# Minibinder substitutions against a Capsicum MADS-box protein

The target was a MADS-box domain-containing protein from Capsicum.

Target sequence: MTKKGVRTTRNLDSKIKKATLEKRFQSLCKKAKELSILCDTEVGIIAFSHAENDIFAWPSVIQAIDRVKNYLACVETKKPVKFQKHETYLQSILDAQEKYIDQMEQNVEKMEMENLFRELVNARKRFDELEDREIKGLLKLFAVKRTKLEEKKKQLKQNI

Starting binder: SELLREKRKEIREMSSSSDDDDDKKRVRLLFEVLEAIEERVQEIREINSSEMSDEELIEMLQNI

Predicted structure:
């Protein structure tokens, strides 16, 4: 009777690890869907890929994040101190992303109104063609410009 | 200010053809936009303490 000697297996290369992760993740998602249906339970999966700095999520990134938020709301007082610090860190990232998205939306609206003003000045658009949203947007634009001009006036006064 | 005068005339033509209250409210809002432009142009003129054409002032307003 000969025992096969225990041999340290070579580390799998990153190609094999990536293919295994993808296959296993798909199987996990199938099981998560089955569990969700059978047990009437919301299931969310988030996995991080260090190689791509990517997130794998099921059912979607938005839905998985929402389910994490719901979980945190339900059990926020029972977590270890170390886990609580991680949740605070994750919440700060989500808050920063929401702020960034809000800033992008504001910048897009600003650019739209600036282009609209140029069209009016260049006679490519008439005032009677303006919709209510466009009128309100232009009024906001000029209120912001008023604030910038008031700041410039203050700077001129302080320099004397 | 010839440009602003043309735009004011344009709004007045719209107002004279307006029949309902929603159109009158919209015309009033359009005059508010024109007044906002006129006020900003005047503020830029005051800040620069120089004689600039309306076209130059409007271009500065576009770039703020």
């Amino acid at each position: 009777m000969t025992k096969k000697g225990v041999r340290t297996t070579r580390n799998l290369d990153s190609k094999i690890k990536k293919a295994t992760l993808e296959k296993r993740f798909q199987s996990l998602c199938k099981k998560a869907k089955e569990l969700s249906i059978l047990c009437d339970t919301e299931v969310g999966i988030i996995a991080f890929s260090h190689a791509e700095n990517d997130i794998f999520a099921w059912p979607s990134v938005i839905q998985a994040i929402d389910r994490v938020k719901n979980y945190l709301a339900c059990v926020e007082t029972k977590k270890p101190v170390k886990f609580q610090k991680h949740e605070t860190y994750l919440q700060s990232i989500l808050d920063a992303q929401e702020k960034y998205i809000d800033q992008m939306e504001q910048n897009v609206e600003k650019m739209e109104m600036e282009n609209l003003f140029r069209e009016l000045v260049n006679a490519r658009k008439r005032f009677d063609e303006l919709e209510d949203r466009e009128i309100k947007g232009l009024l906001k634009l000029f209120a912001v410009k008023r604030t910038k001009l008031e700041e410039k006036k203050k700077q001129l006064k302080q320099n004397i | 200010s010839e440009l602003l005068r043309e735009k004011r005339k344009e709004i007045r033509e719209m107002s004279s053809s307006s029949d309902d209250d929603d159109d009158k409210k919209r015309v009033r809002l359009l005059f508010e936009v024109l007044e906002a432009i006129e006020e900003r142009v005047q503020e830029i003129r005051e800040i620069n303490s120089s004689e600039m054409s309306d076209e130059e002032l409007i271009e500065m307003l576009q770039n703020i």

Binding was never measured; every structure and outcome here is a computational prediction.

## Ile58→Phe, Ile64→Glu

Binder Ile58, in helix 3, rested on target Val121, and terminal Ile64 on target Lys148 and Leu149. On a quick pass, the pair seemed to hurt predicted binding badly. No reliable complex emerged, so extra bulk at 58 and charge at 64 both remained suspects.

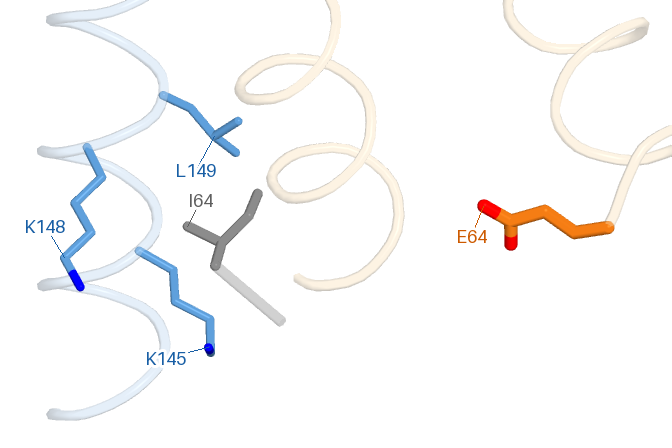
Ile64→Glu overlaid on the earlier pose, with the old side chain gray, the new one orange, and target Lys145, Lys148 and Leu149 blue. Each close-up shows one of several predicted models, with close polar atoms joined by dashes; only those that persist from model to model count as bonds in the text.

## Arg26→Thr, Leu61→Phe, Gln62→Asp, Ile64→Val

Binder Arg26, in helix 2, hydrogen-bonded to the backbone of target Asp128 and Leu130 and paired with Asp132. The other three residues covered target Phe117, Phe142, Lys145, Lys148 and Leu149. The prediction marked this as probably a far worse binder. Its placement was uncertain, and no single substitution could be blamed.

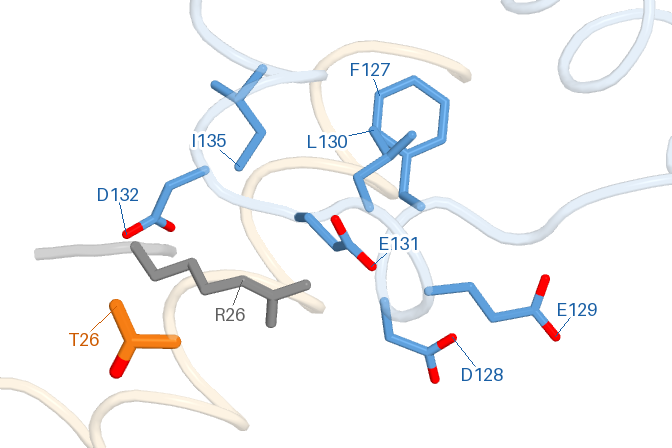
Arg26→Thr overlaid on the earlier pose, near target Asp128, Leu130 and Asp132.

## Glu43→Ile

Binder Glu43, in helix 2, only grazed target Arg146 and Leu149. The isoleucine design was predicted to be much looser than the baseline and found no dependable pose. Glutamate may have complemented this basic surface, though its faint contacts did not explain so large a loss.

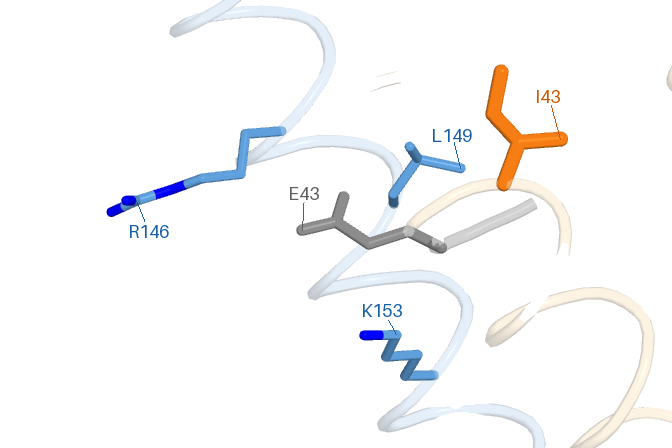
Glu43→Ile overlaid on the earlier pose, near target Arg146, Leu149 and Lys153.

## Asn48→Tyr

Binder Asn48, in helix 2, had no consistent target contact. Tyrosine stabilized the modelled complex, and this design became the baseline. The ring merely brushed target Lys152, leaving the gain largely unexplained.

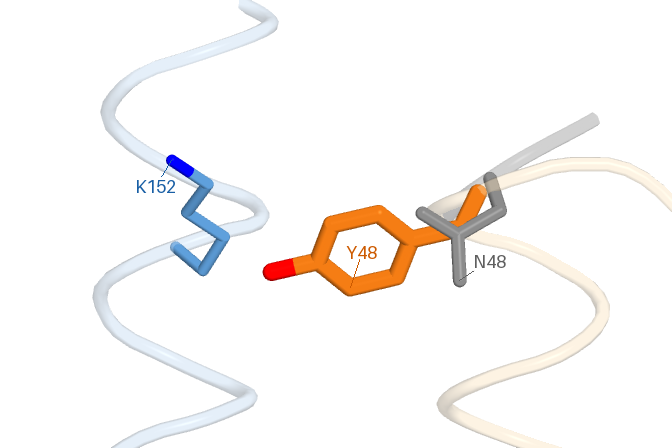
Asn48→Tyr beside target Lys152.

## Gln62→Leu, Ile64→Val

Binder Gln62, in helix 3, lay against target Phe117, and binder Ile64 against target Lys148 and Leu149. Predicted binding worsened sharply. Leu62 also reached target Glu114 and Arg118, but Val64 lacked the former backbone hydrogen bond to target Lys148, and binder Leu61 left target Phe117. The helix may have seated less well.

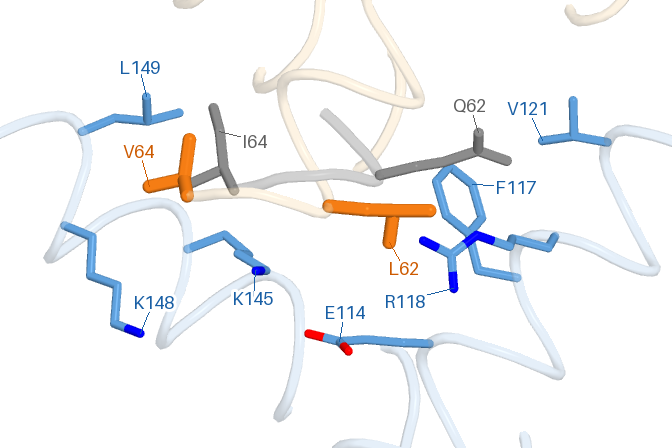
Gln62→Leu and Ile64→Val with target Phe117, Arg118, Lys148 and Leu149.

## Leu61→Glu, Ile64→Val

Binder Leu61, in helix 3, nestled among target Phe117, Phe142 and Lys145; binder Ile64 met target Lys148 and Leu149. With both substitutions installed, the binder was expected to be far inferior. It could not be placed reliably, plausibly because a carboxylate is costly to bury between aromatic rings.

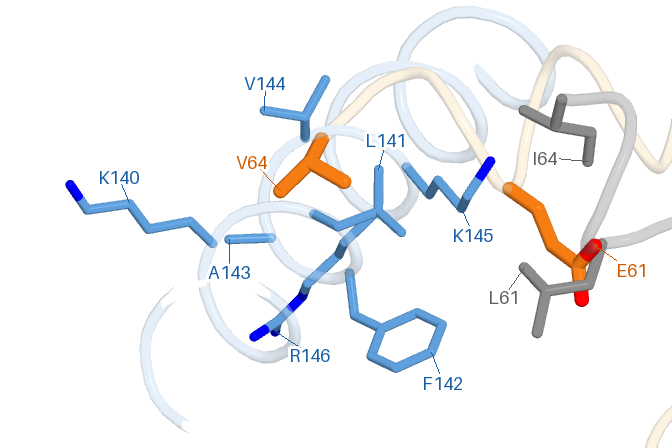
Leu61→Glu and Ile64→Val overlaid on the earlier pose, near target Phe142 and Lys145.

## Arg26→Lys

Binder Arg26 held the backbone of target Leu130 and formed a salt bridge with Asp132. Lysine seemed binding-neutral in the prediction and was not kept. It lost the bridge but bonded to the target backbone at Asp128 and Leu130 and touched Ile135, apparently an even trade.

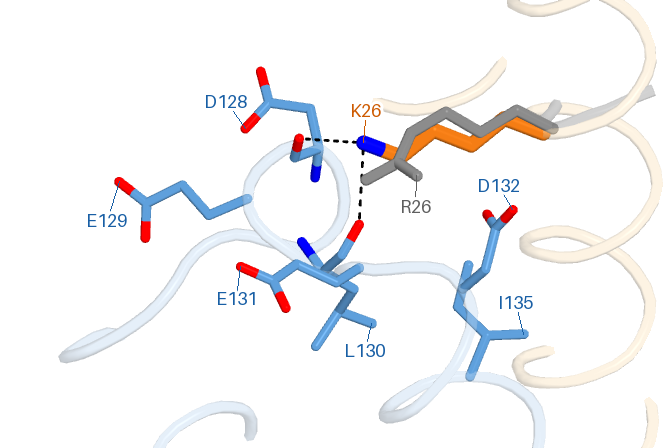
Arg26→Lys with target Asp128, Leu130, Asp132 and Ile135.

## Glu32→Arg, Ala36→Gly

In binder helix 2, Glu32 skimmed target Leu139 and Ala36 sat against target Phe142. The computed result was probably a worse binder. Arg32 stayed peripheral, while Gly36 hardly reached target Phe142, which also lost binder Arg40 and Leu61. Glycine's missing methyl and greater flexibility may have loosened this patch, though it was not tested alone.

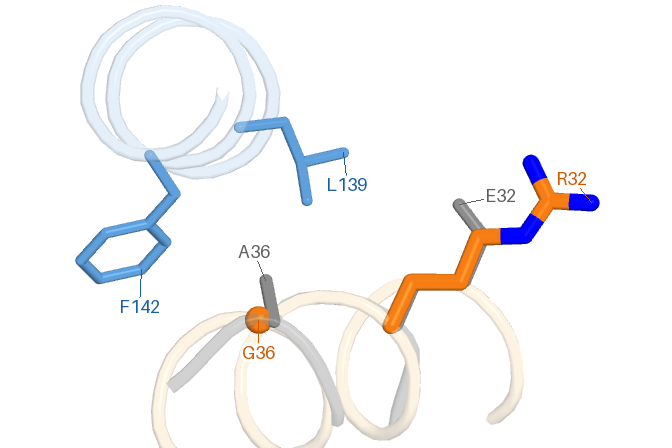
Ala36→Gly and Glu32→Arg with target Leu139 and Phe142.

## Ile58→Leu

Binder Ile58 contacted target Val121. The leucine design was predicted to be on par with the baseline, which stayed. Leucine made the same contact, suggesting that either isomer fits.

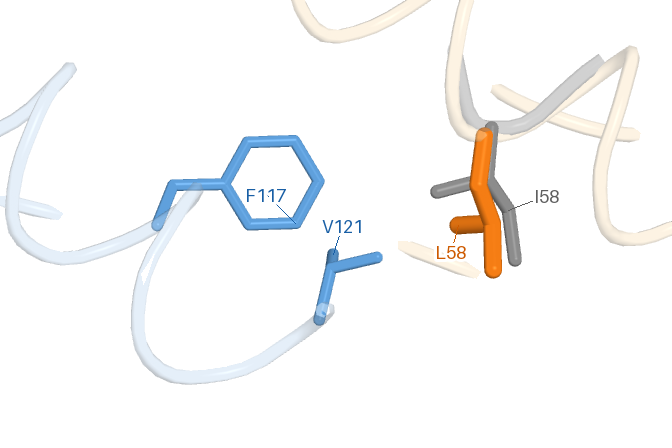
Ile58→Leu with target Phe117 and Val121.

## Glu10→Gln

Binder Glu10, in helix 1, paired with target Arg126 but sat near the target's acidic Asp128. Glutamine left the predicted stability of the complex about unchanged and was not adopted. It made no lasting contact, so losing an attraction and a repulsion may have cancelled out.

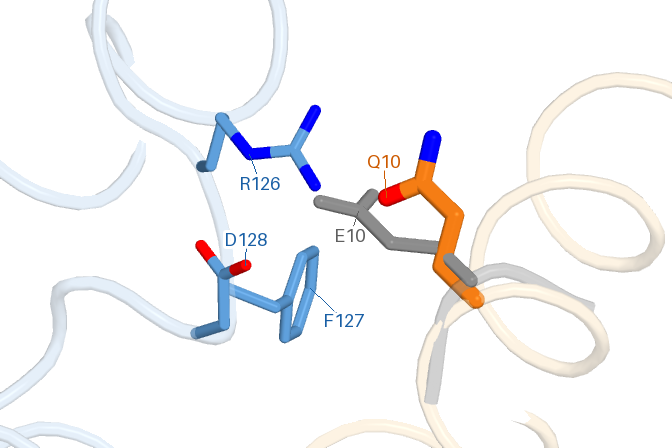
Glu10→Gln with target Arg126, Phe127 and Asp128.

## Leu61→Phe

Binder Leu61 filled the space by target Phe117, Phe142 and Lys145. Computed binding with phenylalanine worsened greatly. The ring kept those partners and added target Leu141, but binder Gln62 lost target Phe117 and binder Val33 lost target Leu138. The bulkier residue probably disturbed the surrounding fit.

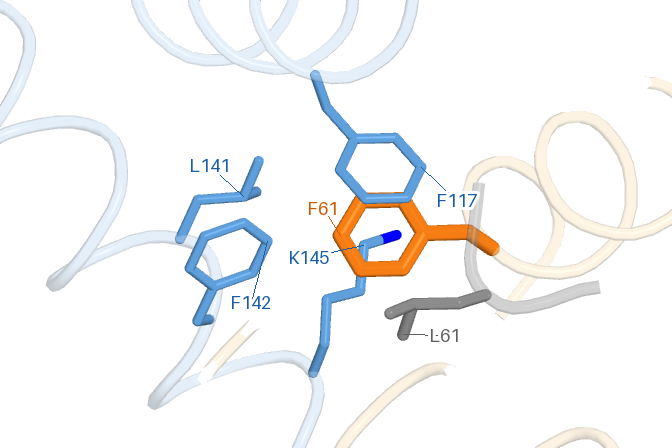
Leu61→Phe with target Phe117, Leu141, Phe142 and Lys145.

## Ile11→Val, Arg40→Tyr, Glu43→Val, Ile47→Leu

Binder Ile11 touched target Phe127, while binder Arg40, Glu43 and Ile47 faced the target helix from Phe142 to Lys153. With all four substitutions installed, a far inferior binder was predicted, with no credible pose. Losing Glu43 may have contributed again, but the effects were inseparable.

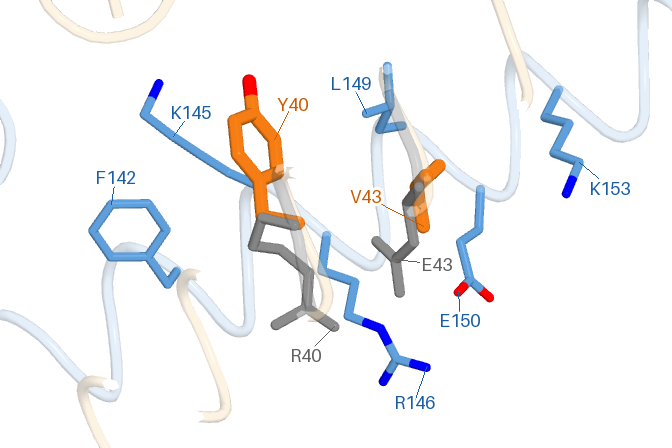
Arg40→Tyr and Glu43→Val with target Phe142, Arg146 and Leu149.

## Leu29→Arg, Gln62→Asp

Binder Leu29, in helix 2, leaned on target Ile135, and binder Gln62 on target Phe117. The pair seemed to hurt predicted binding severely. Both kept their partners and gained salt bridges, Arg29 to target Asp132 and Asp62 to target Arg118, while binder Arg40 left target Phe142. The bridges perhaps failed to repay the cost of stripping water from the new charges.

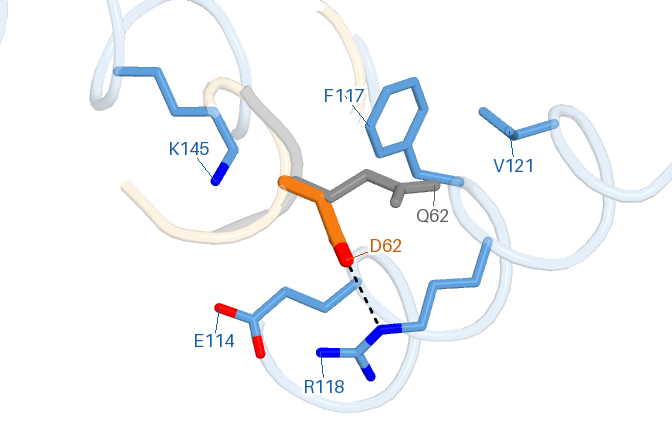
Gln62→Asp with target Phe117 and Arg118.

## Glu10→Gln, Arg40→Leu, Glu55→Gln, Ile64→Val

Binder Arg40, in helix 2, lay on target Phe142 and the like-charged Arg146. Binder Glu10 paired with target Arg126, binder Glu55 had no stable partner, and binder Ile64 met target Lys148 and Leu149. This was probably a better binder, by prediction, and became the baseline.

Leu40 spread across target Phe142, Lys145, Arg146 and Leu149, and binder Glu39 gained a salt bridge to that arginine. The backbone of Val64 bonded to target Lys145, while both glutamines made only faint contact. Replacing repulsion with nonpolar packing at 40 was a plausible reason, although no design isolated it.

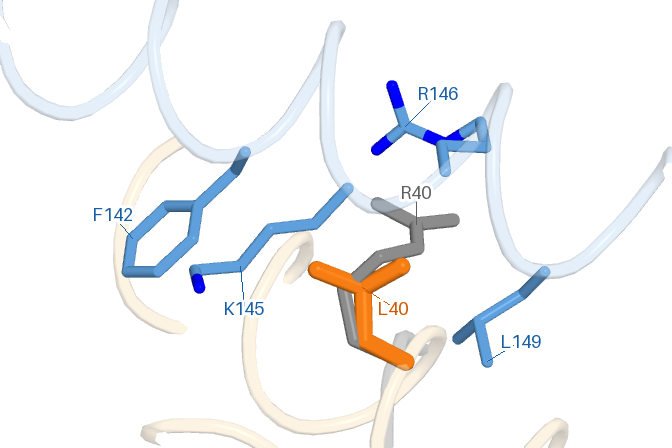
Arg40→Leu with target Phe142, Lys145, Arg146 and Leu149.

## Val33→Thr

Binder Val33, in helix 2, sat between target Phe127 and Leu139. The threonine design was modelled as likely looser than the baseline. It exchanged both partners for target Phe142, suggesting that a hydroxyl suited this oily site poorly.

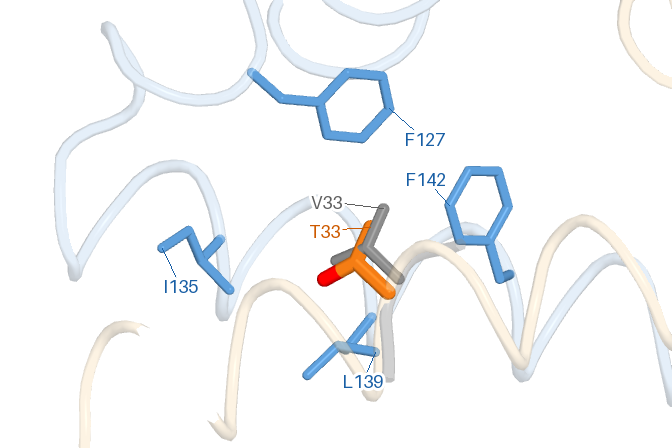
Val33→Thr with target Phe127, Leu139 and Phe142.

## Lys7→Phe, Val33→Ala

Binder Lys7, in helix 1, touched target Phe127, and binder Val33 touched target Phe127 and Leu139. The pair stabilized the predicted complex and was carried forward. Phe7 covered target Leu120 and Phe127, while Ala33 retained target Leu139. Binder Leu3 reached target Val121, and binder Gln10 bonded to the backbone of target Phe127. The ring may have seated helix 1 better while alanine kept 33 nonpolar, but neither was tested alone.

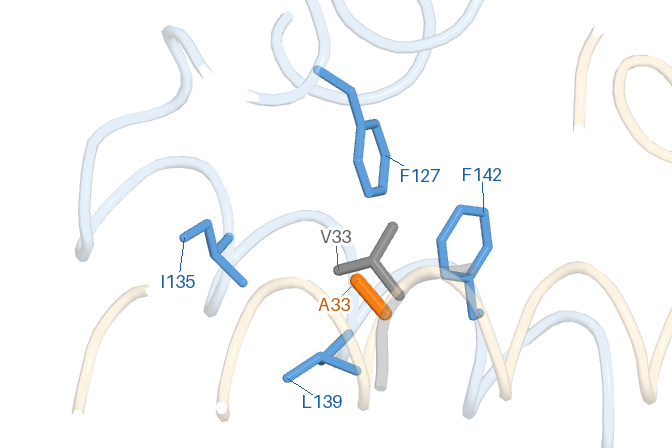
Val33→Ala with target Phe127, Leu139 and Phe142.

## Leu30→Ala

Binder Leu30, in helix 2, contacted target Phe127, Leu130 and Ile135. Predicted binding held with alanine, and the baseline stayed. Ala30 kept only target Phe127, but a new salt bridge from binder Glu13 to target Arg126 may have compensated.

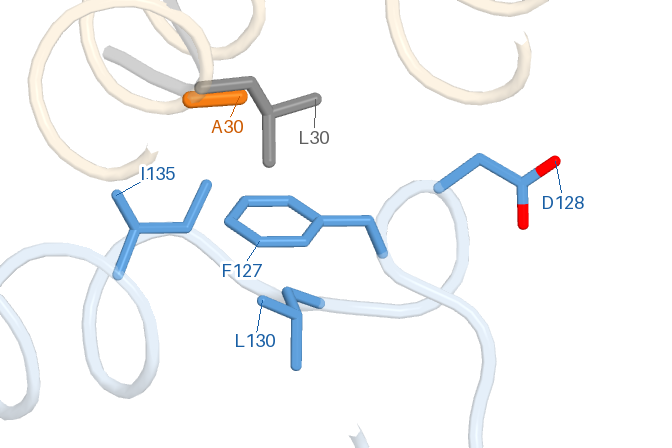
Leu30→Ala with target Phe127, Leu130 and Ile135.

## Glu13→Gln, Arg26→Ile, Ile47→Arg, Ile58→Val

On the binder, Glu13 grazed target Arg126, Arg26 bonded to the target backbone, Ile47 lay on target Leu149 and Lys153, and Ile58 met target Val121. With these substitutions, the binder was expected to be far inferior. No trustworthy pose emerged. Lost hydrogen bonds at 26 and a positive charge among target lysines at 47 were possible causes.

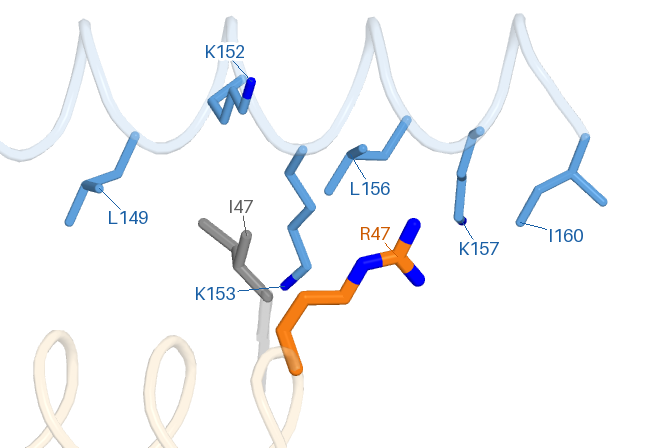
Ile47→Arg overlaid on the earlier pose, near target Leu149, Lys152 and Lys153.

## Glu13→His, Ile47→Glu, Leu61→Asp, Val64→Trp

Binder Glu13 was peripheral, whereas Ile47, Leu61 and Val64 together covered target Phe117, Lys145, Lys148, Leu149 and Lys153. The set seemed to hurt predicted binding badly. The binder shifted: His13 and Asp61 had no steady partners, Glu47 only brushed target Ile160, and Trp64 kept just target Lys145. Putting acids at nonpolar anchor positions probably contributed.

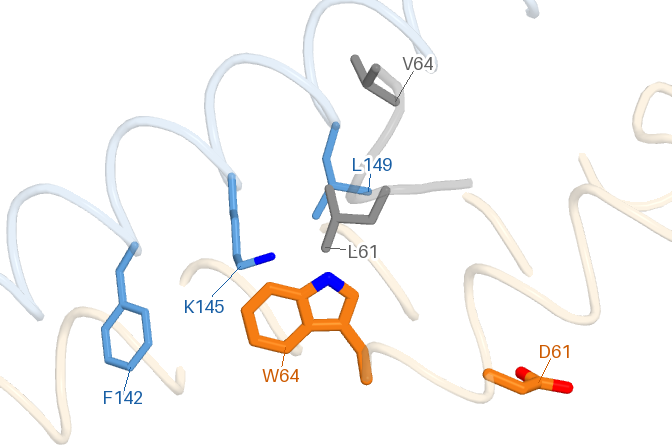
Val64→Trp and Leu61→Asp, with the old binder overlaid on the new pose, near target Phe142, Lys145 and Leu149.

## The resulting design

The best design came from the Lys7→Phe, Val33→Ala step and also carried Glu10→Gln, Arg40→Leu, Asn48→Tyr, Glu55→Gln and Ile64→Val. It was predicted to bind far better than the starting binder, with a confidently modelled interface.

Final sequence: SELLREFRKQIREMSSSSDDDDDKKRVRLLFEALEAIEELVQEIREIYSSEMSDQELIEMLQNV

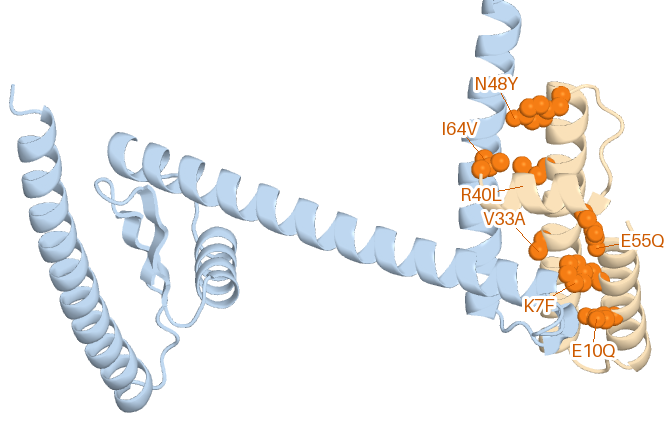
The final complex, with the target pale blue, the binder pale orange and the substituted side chains as orange spheres.

## What the target wants

The predictions favored a nonpolar face with closely fitted side chains. Binder Phe7, Ile11, Leu34 and Ile37 gathered around target Phe127; binder Ala36, Ile37 and Leu40 covered target Phe142; and binder Ile44, Ile47 and Val64 lined target Leu149. Near target Phe117, the binder fared best with leucine at 61 and glutamine at 62. Binder position 33 suited a small nonpolar residue, 30 tolerated alanine, and 58 accepted isoleucine or leucine.

At the binder's edges, the predictions favored arginine or lysine at 26 to bond with the target backbone, glutamate at 43 near the basic target helix, and tyrosine at 48. They disfavored phenylalanine at 61, threonine at 33 and isoleucine at 43. Combined substitutions also cautioned, less directly, against glycine at 36 and charges at 29, 47, 61 or 62, even where new salt bridges formed.